# Nanobody substitutions against a bacterial HIT domain-containing protein

The target, a bacterial HIT domain-containing protein: MSDHTNCVFCGIVRGDIPAIRVHEDAATLAFMDIRPASPGHTLVIPKIHAPDLLAISEADLCAVTIVAQRIARAVHQALAPDGIRIMQTNGAAAGQTVFHYHVHIIPMQDGQRVGTHGHEHAQPEQIKALAARIAAALKS

The starting nanobody, numbered sequentially along its chain: QLQLVESGGGLVQAGGSMRLSCAASRNSDFYEMGWHRQAPGKQRELVAKILGKMITYADSVKGRFTISRDNTKNTVYLQMNSLKVEDTAVYYCAARDPYDGERYWGQGTQVTVSS

Predicted structure:
């Protein structure tokens, strides 16, 4: 129930599927989006599978929200964006494609259009460099 | 656009071995990579796929075929041992984005197993 074999994010939590991790605690995992809407686009998920906001436990919702705030602060410090968009979608009609609750943290610059994802995977070395900067900011 | 180029196909006697390679045009680390095959008059079928530690084989090839990948070369391999005439097909490399299911195909390479 809490771990689904076919869920890509459950696979990431288990360490079976590669991801560039930024933060991990007992209840949550944060990692870089591989089709970032902007440099530094980060995802925060509960480790226990829940498909969306409607299904996630209150305890896990709170844990993810607190970590999302910590990531947003680290992004602000490390990348100095002009703003930060926080996004979460529920259901395919809203654009959800992975049915494991996740919060997007998207650094934004003045004049940047909202909501565009990249069409191709970003280069892993670029993503790793951004992840290292965010992780360092989390520690300070 | 991710492009995939297969190599290594050809003619081999039953019981023999052959190794297929598939080079991706750009970084493929986060794609589910795999091989499908299509015999004449048949539908394309999964042979093997790999994403991270997760590997799947078709029942018909288990124990005889091995999929592997070298992420430093953006290349996935299919080692085919103990080949049978029934393995004769065009073999296609495939990449699938595990986040949204989008799939990319190579041009295919012919494998012919003679008795």
């Amino acid at each position: 129930m809490s771990d689904h074999t076919n869920c890509v994010f459950c696979g990431i939590v288990r360490g079976d599927i590669p991801a560039i991790r930024v933060h991990e605690d007992a209840a949550t995992l944060a990692f870089m989006d591989i089709r970032p809407a902007s440099p530094g686009h980060t995802l925060v998920i509960p480790k226990i599978h829940a498909p969306d906001l409607l299904a996630i436990s209150e305890a896990d919702l709170c844990a993810v929200t607190i970590v999302a705030q910590r990531i947003a602060r680290a992004v602000h410090q490390a990348l100095a964006p002009d703003g930060i968009r926080i996004m979460q979608t529920n259901g395919a009609a809203a654009g959800q494609t992975v049915f494991h609750y996740h919060v997007h943290i998207i650094p934004m610059q003045d004049g940047q259009r909202v909501g565009t994802h990249g069409h191709e995977h970003a280069q892993p070395e670029q993503i790793k460099a951004l992840a290292a900067r965010i992780a360092a900011a989390l520690k300070s | 656009q991710l492009q995939l180029v297969e190599s290594g196909g050809g003619l081999v006697q039953a019981g023999g071995s052959m190794r297929l390679s598939c080079a991706a045009s750009r970084n493929s680390d986060f794609y589910e990579m795999g091989w499908h095959r299509q015999a004449p008059g048949k539908q394309r079928e999964l042979v093997a796929k790999i994403l991270g530690k997760m590997i799947t084989y078709a029942d018909s090839v288990k124990g005889r075929f091995t999929i592997s990948r070298d992420n430093t070369k953006n290349t996935v391999y299919l080692q085919m041992n103990s080949l049978k005439v029934e393995d004769t097909a065009v073999y296609y490399c495939a990449a699938r984005d595990p986040y949204d299911g989008e799939r990319y195909w190579g041009q295919g390479t012919q494998v012919t197993v003679s008795s």

All structures and binding effects described here are computed, and none comes from an experiment.

1. The first mutant is Met33Val + Arg103Glu, in the nanobody's CDR1 and CDR3 loops, where neither original residue keeps a steady contact with the target. Predicted binding is greatly reduced, and the starting design remains the template. No reliable bound arrangement emerges. Direct contacts do not explain the loss, although these residues may help to shape the loops.

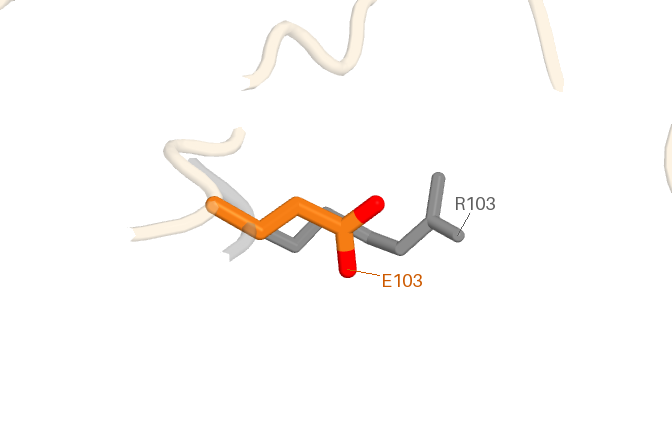
Arg103Glu, overlaid on the earlier design's pose, with the old side chain gray and the new one orange; target residues, blue in close-ups, are too distant to appear here. Each close-up shows one of several predicted models, with close polar atoms joined by dashes; the text counts only contacts that most of the models share.

2. Phe30Gln + Met54Tyr replaces a CDR1 ring that lies against target Pro18, Ile20, Ile34 and Pro124, and a CDR2 methionine that meets target Asp16 and Ile17. The mutant ranks far lower than the template. Its position on the target is uncertain. A polar amide is probably a poor substitute for a ring among prolines and isoleucines, though Tyr54 may share the blame.

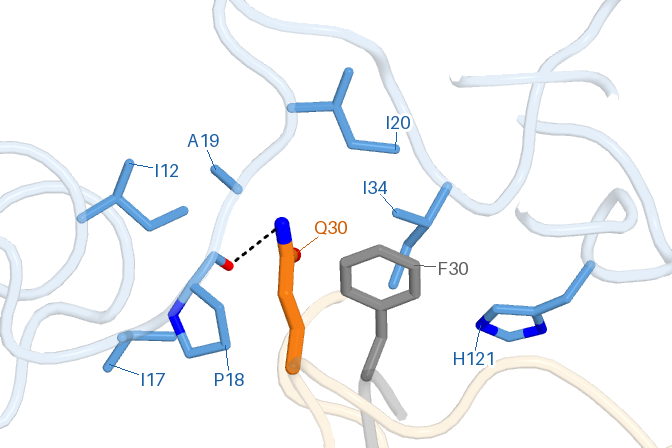
Phe30Gln, with target residues including Pro18, Ala19, Ile20 and Ile34.

3. Phe30Tyr + Tyr104His adds a hydroxyl to that same ring and replaces a CDR3 tyrosine that only grazes target Arg35. Predicted binding is improved, and this mutant becomes the template. Tyr30 keeps the phenylalanine's partners and adds target Ala19, while His104 has no lasting contact. Fuller coverage of the nonpolar patch is a plausible cause, but the two substitutions are not tested separately.

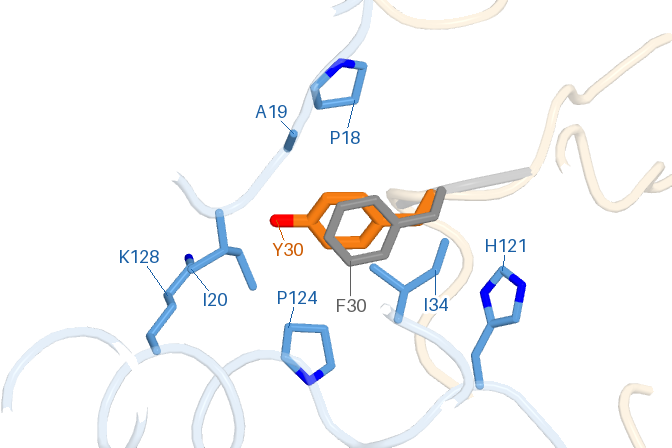
Phe30Tyr among target Pro18, Ala19, Ile20, Ile34, His121, Pro124 and Lys128.

4. In Asp29Glu + Asp100Gly, the CDR1 aspartate being replaced just reaches target Pro18, while the CDR3 aspartate forms a salt bridge with target Arg35 and rests on Thr97. The pair is predicted to stabilize the complex and is carried forward. Glu29 stays peripheral, Gly100 only brushes Thr97, and the salt bridges to Arg35 from binder positions 100 and 102 disappear. However, binder Asp97, Pro98 and Tyr99 gain packing against target His121, Ile34 and Phe31, respectively. Glycine may let the loop settle more closely, or relieve crowding among its negative charges.

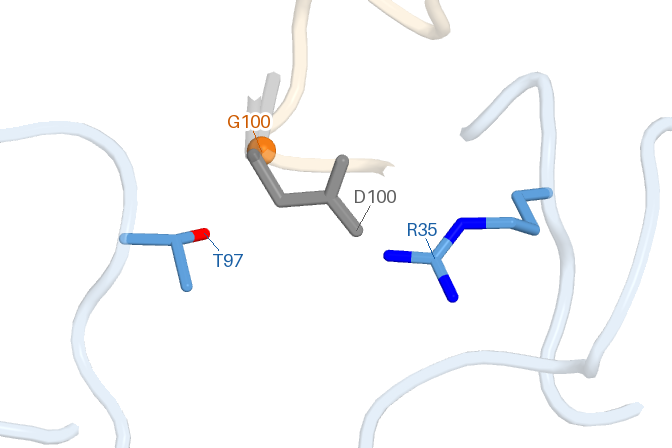
Asp100Gly beside target Arg35 and Thr97.

5. Tyr30Val + Gly52Asn changes the ring on the nonpolar patch and a CDR2 glycine in slight contact with target Asp16, Ile17 and Pro18. Predicted binding is sharply reduced. The complex cannot be modelled with confidence. Valine is hydrophobic but probably too short to span the patch, and there may be little room for a side chain at binder position 52.

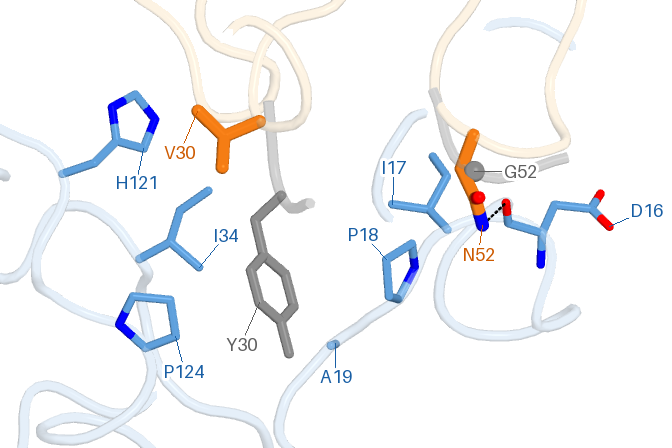
Tyr30Val + Gly52Asn, with target residues including Asp16, Ile17, Pro18 and Ile34.

6. Tyr30Met + Gly100Asp exchanges the same ring for a flexible chain and restores aspartate where glycine skims target Thr97. The mutant ranks lower, so the template stands. Met30 holds target Pro18, Ala19 and Ile34 but loses Ile20 and Pro124. Binder Asp100 and Glu102 again pair with target Arg35, and binder Asn27 and Tyr31 gain hydrogen bonds to target Glu125 and His121, respectively. Such polar contacts carry the cost of displacing water, and apparently do not make up for the poorer packing.

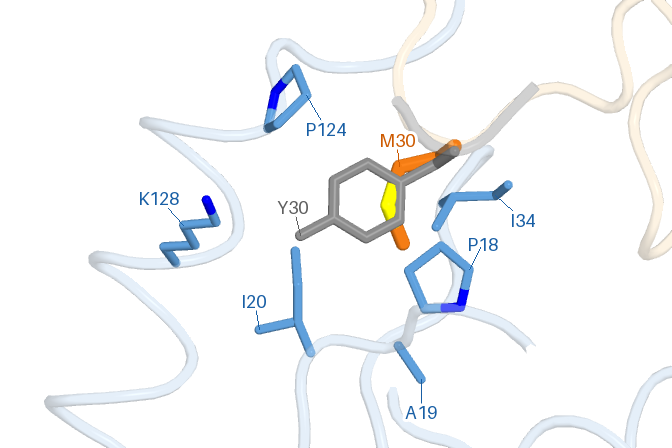
Tyr30Met against target Pro18, Ala19, Ile20, Ile34, Pro124 and Lys128.

7. Tyr30Asp + Gly52Lys puts charges in place of the tyrosine on the nonpolar patch and the glycine near target Asp16, Ile17 and Pro18. These substitutions are predicted to destabilize the complex severely. No dependable binding geometry is found. Burying a carboxylate among nonpolar groups is likely to be costly, and lysine may crowd CDR2 despite the nearby target aspartate.

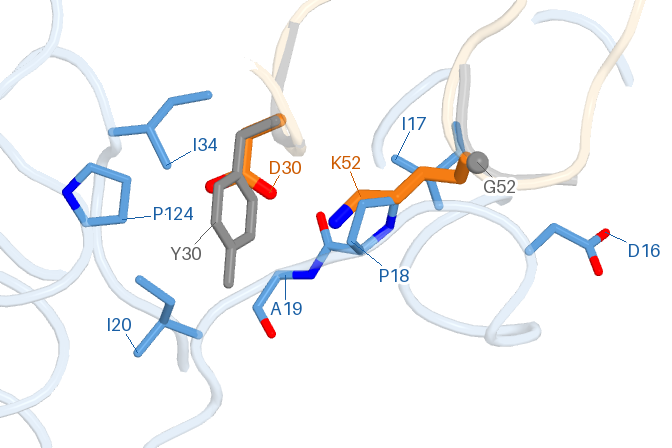
Tyr30Asp + Gly52Lys overlaid on the earlier design's pose, with target residues including Asp16, Pro18, Ile20 and Ile34.

8. Tyr30Val + Tyr31Pro alters adjacent CDR1 rings, the first on the nonpolar patch and the second against target His121. This mutant ranks far below the template. Its contacts cannot be assigned reliably. Valine at position 30 again accompanies a large loss, consistent with a need for the ring, although proline could also distort the loop backbone.

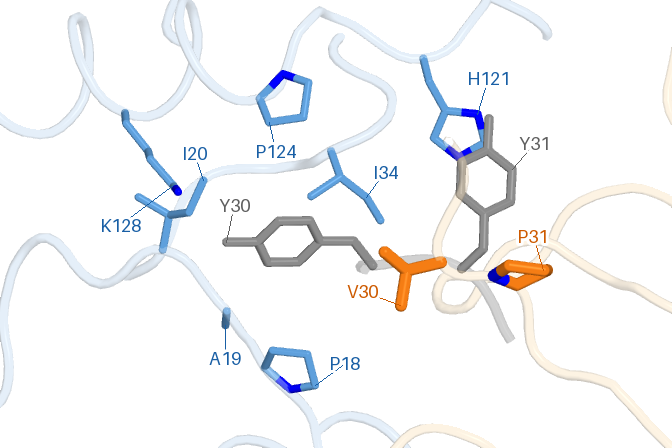
Tyr30Val + Tyr31Pro, with target residues including Pro18, Ile34, His121 and Pro124.

9. Glu29Phe + Lys53Tyr replaces a glutamate at the edge of target Pro18 and a CDR2 lysine that lies against target Asp16, their backbones joined by a hydrogen bond. Predicted binding is much reduced. The nanobody finds no convincing placement. A backbone bond does not itself require lysine, so the cause is unclear; either new ring might disturb the fit of its loop.

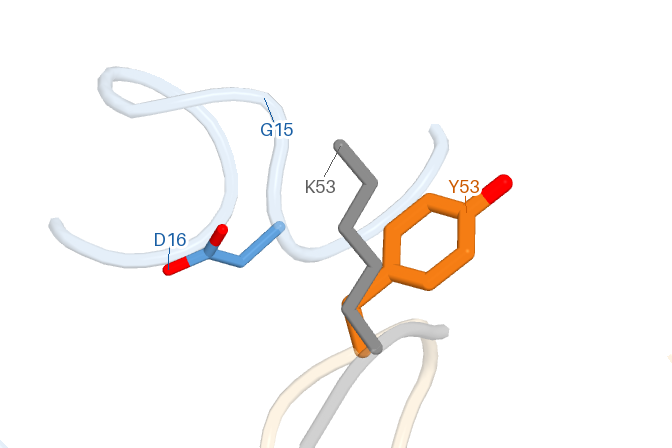
Lys53Tyr next to target Gly15 and Asp16.

10. Pro98Leu + Tyr99Val changes the middle of CDR3. The proline contacts target Val8 and Ile34, while the tyrosine sits among target Val8, Phe9, Ile12, Phe31, Asp33, Ile34 and Leu43 and makes a backbone hydrogen bond to Thr97. A large destabilization is predicted. Leu98 retains only Val8, and Val99 touches target His117 instead of the tyrosine's partners. Vacating this largely hydrophobic pocket is the likely cause, perhaps compounded by the loss of proline's rigidity.

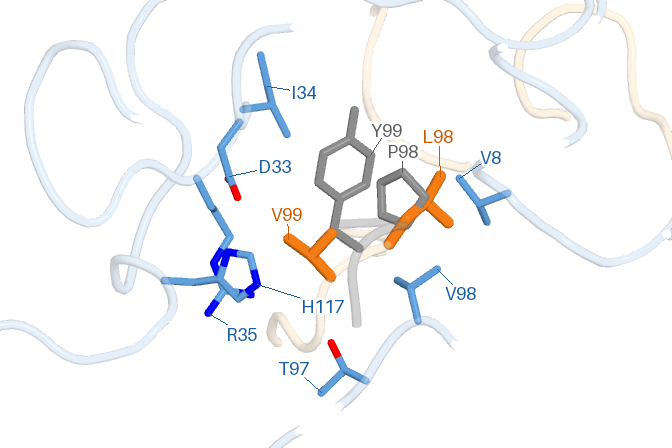
Pro98Leu + Tyr99Val, with target residues including Val8, Asp33, Ile34, Thr97 and His117.

11. Arg26Thr + Leu51Trp replaces a CDR1 arginine in glancing contact with target Gln123 and a CDR2 leucine resting on target Ile17. The mutant ranks much lower. Thr26 packs against Gln123, and Trp51 reaches target Val8 as well as Ile17. Other contacts appear, including binder Tyr30 with target Lys128, but binder Asp97 and Tyr99 lose their packing on target His121 and Val8, respectively. The bulky indole may compete with CDR3 for space, so added contacts need not mean a better fit.

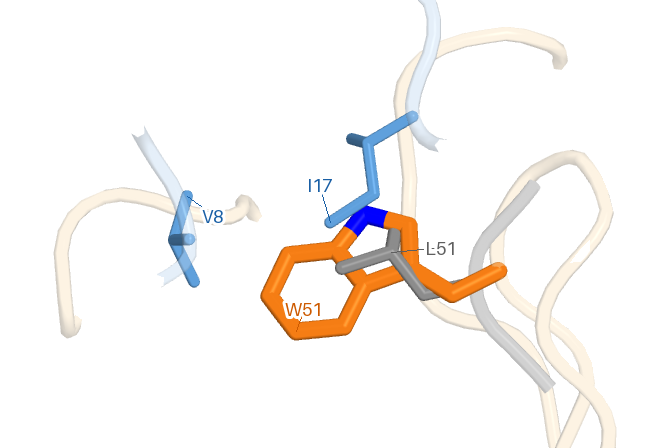
Leu51Trp with target Val8 and Ile17.

12. Tyr31Phe + Gly100Arg removes the hydroxyl from the ring touching target His121 and puts a long, positive side chain where glycine grazes target Thr97. Predicted binding is improved, and both substitutions enter the template. Binder Phe31 makes no persistent contact. Arg100 forms a salt bridge with target Asp33, lies along target Arg35 and hydrogen-bonds to its backbone, while binder Glu102 regains its salt bridge with Arg35. Arginine's reach and charge seem well matched to this site, although a contribution from Tyr31Phe cannot be excluded.

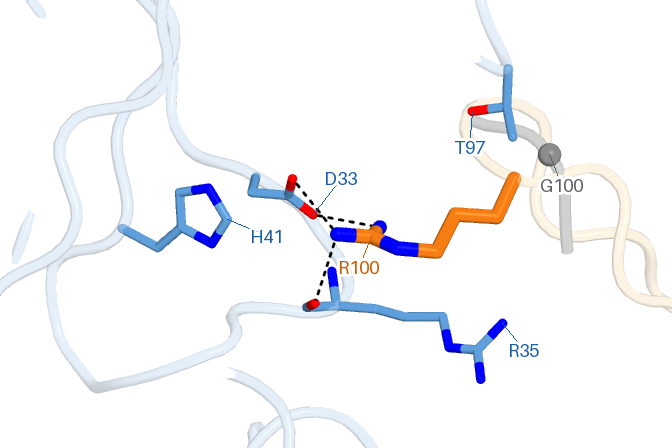
Gly100Arg among target Asp33, Arg35, His41 and Thr97.

13. Met54His + Pro98Met changes the methionine on target Asp16 and Ile17 and the proline on target Val8 and Ile34. Relative to the new template, predicted binding is greatly reduced. His54 keeps the same partners, but Met98 loses Ile34 and the neighboring Tyr99 loses Val8. As in mutant 10, this suggests that proline holds CDR3 in a shape suited to the pocket, though neither mutant isolates its effect.

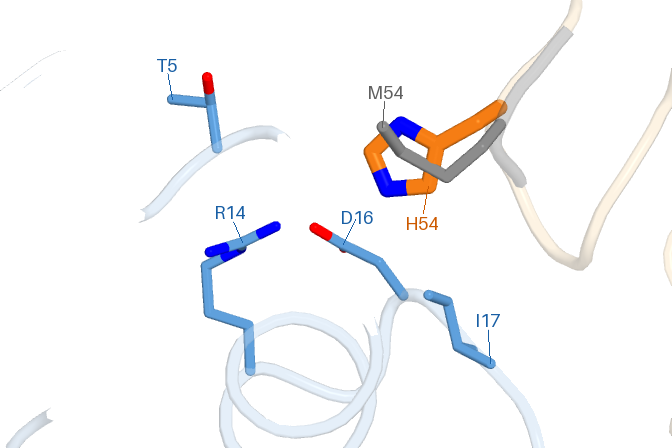
Met54His near target Thr5, Arg14, Asp16 and Ile17.

14. Asn27Trp + Gly52Tyr replaces a CDR1 asparagine that contacts target Pro124 and hydrogen-bonds to Glu125, along with the glycine bordering target Asp16 and Pro18. The pair is predicted to destabilize the complex strongly. Trp27 finds no steady partner, whereas Tyr52 presses against target Ile17 and Pro18. Binder Ser28 picks up target His121 and binder Met54 picks up target Asn6, but Tyr30 loses target Ala19, Ile20 and Pro124. The added bulk appears to shift the nanobody, drawing Tyr30 partly off its patch.

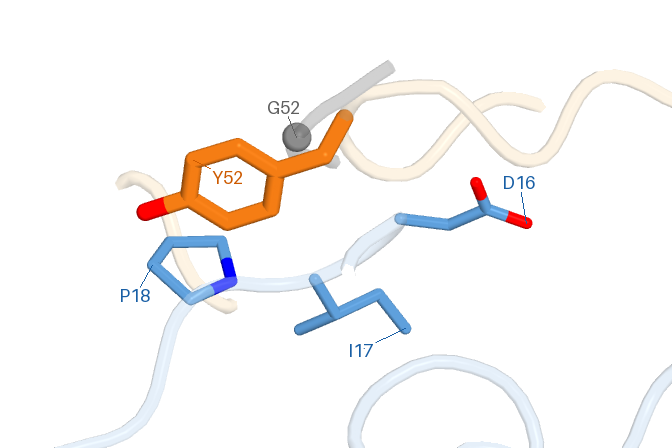
Gly52Tyr beside target Asp16, Ile17 and Pro18.

15. Asn27Tyr + Arg100Gln changes that same asparagine and the arginine that engages target Asp33 and Arg35. The mutant ranks lower than the template. Tyr27 lies against target His121 and Pro124 without the bond to Glu125, and Gln100 only skirts target Asp33, Arg35, Thr97 and His117. Binder Arg26 gains a hydrogen bond to target Gln123, and binder Glu29 settles onto target Pro18. These gains probably fail to offset the lost interactions, including a salt bridge that neutral glutamine cannot form.

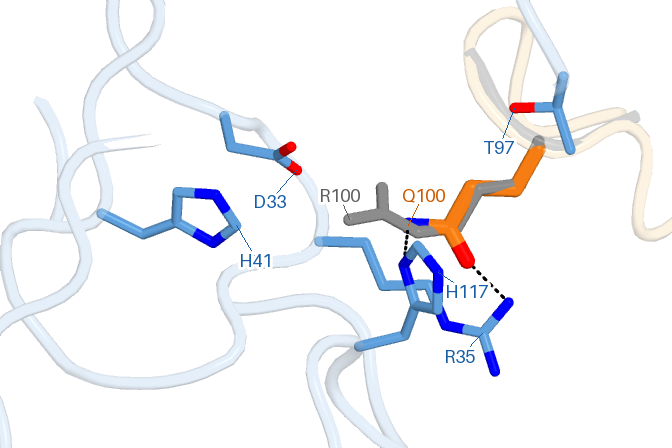
Arg100Gln with target Asp33, Arg35, His41, Thr97 and His117.

16. Phe31Arg + Arg100Ser replaces a CDR1 ring with no stable partner and, again, the arginine on target Asp33 and Arg35. Predicted binding is reduced by a wide margin, and the template is retained. Arg31 reaches target His121, but Ser100 scarcely meets target Arg35 and Thr97, and binder Tyr99 loses target Val8. Serine's inability to reach Asp33 probably contributes. Since glycine is tolerated at position 100 in an earlier template, losing the ring at binder position 31 may matter too.

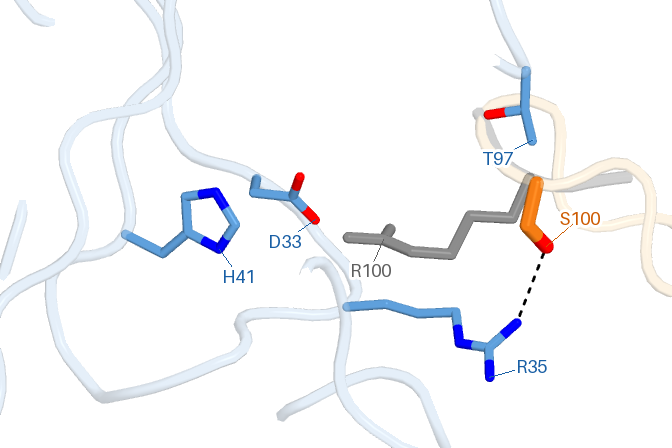
Arg100Ser with target Asp33, Arg35, His41 and Thr97.

The best design overall is mutant 12, which ranks far higher than the starting nanobody and has a confidently predicted interface. It carries Asp29Glu + Phe30Tyr + Tyr31Phe + Asp100Arg + Tyr104His.

Its sequence: QLQLVESGGGLVQAGGSMRLSCAASRNSEYFEMGWHRQAPGKQRELVAKILGKMITYADSVKGRFTISRDNTKNTVYLQMNSLKVEDTAVYYCAARDPYRGERHWGQGTQVTVSS

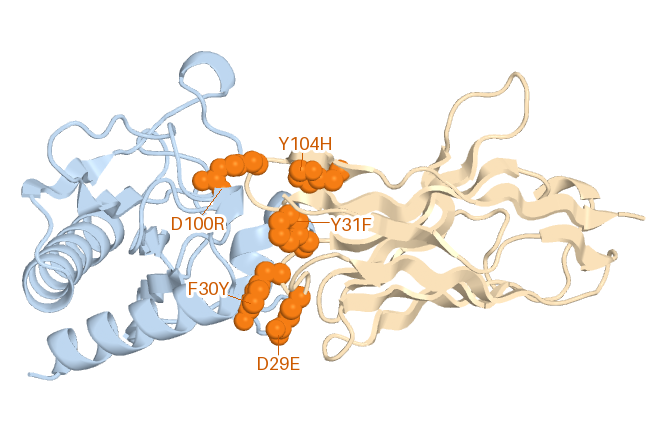
The whole final complex, with the target pale blue, the binder pale orange and the side chains that differ from the start as orange spheres.

For this target, the predictions favor a binder with two aromatic anchors. Tyr30 covers the target patch around Pro18, Ile20, Ile34 and Pro124, while Tyr99, next to a rigid Pro98, fills the pocket lined by target Val8, Phe9, Ile12, Phe31 and Leu43. They also favor complementary charges in CDR3, with arginine at position 100 for target Asp33, and acidic residues at 97 and 102 for target Arg35. At the margins, the preferred design keeps Asn27 hydrogen-bonded to target Glu125, and Leu51, Gly52, Lys53 and Met54 close along target Asp16 and Ile17.

Because the substitutions come in pairs, each single-position preference is an inference. With that caution, the predictions argue against nonaromatic residues at binder positions 30, 31 and 99, against replacing Pro98 or Gly52, and against new rings at positions 51 to 54. Extra contacts are not favored when they come at the expense of either anchor's packing.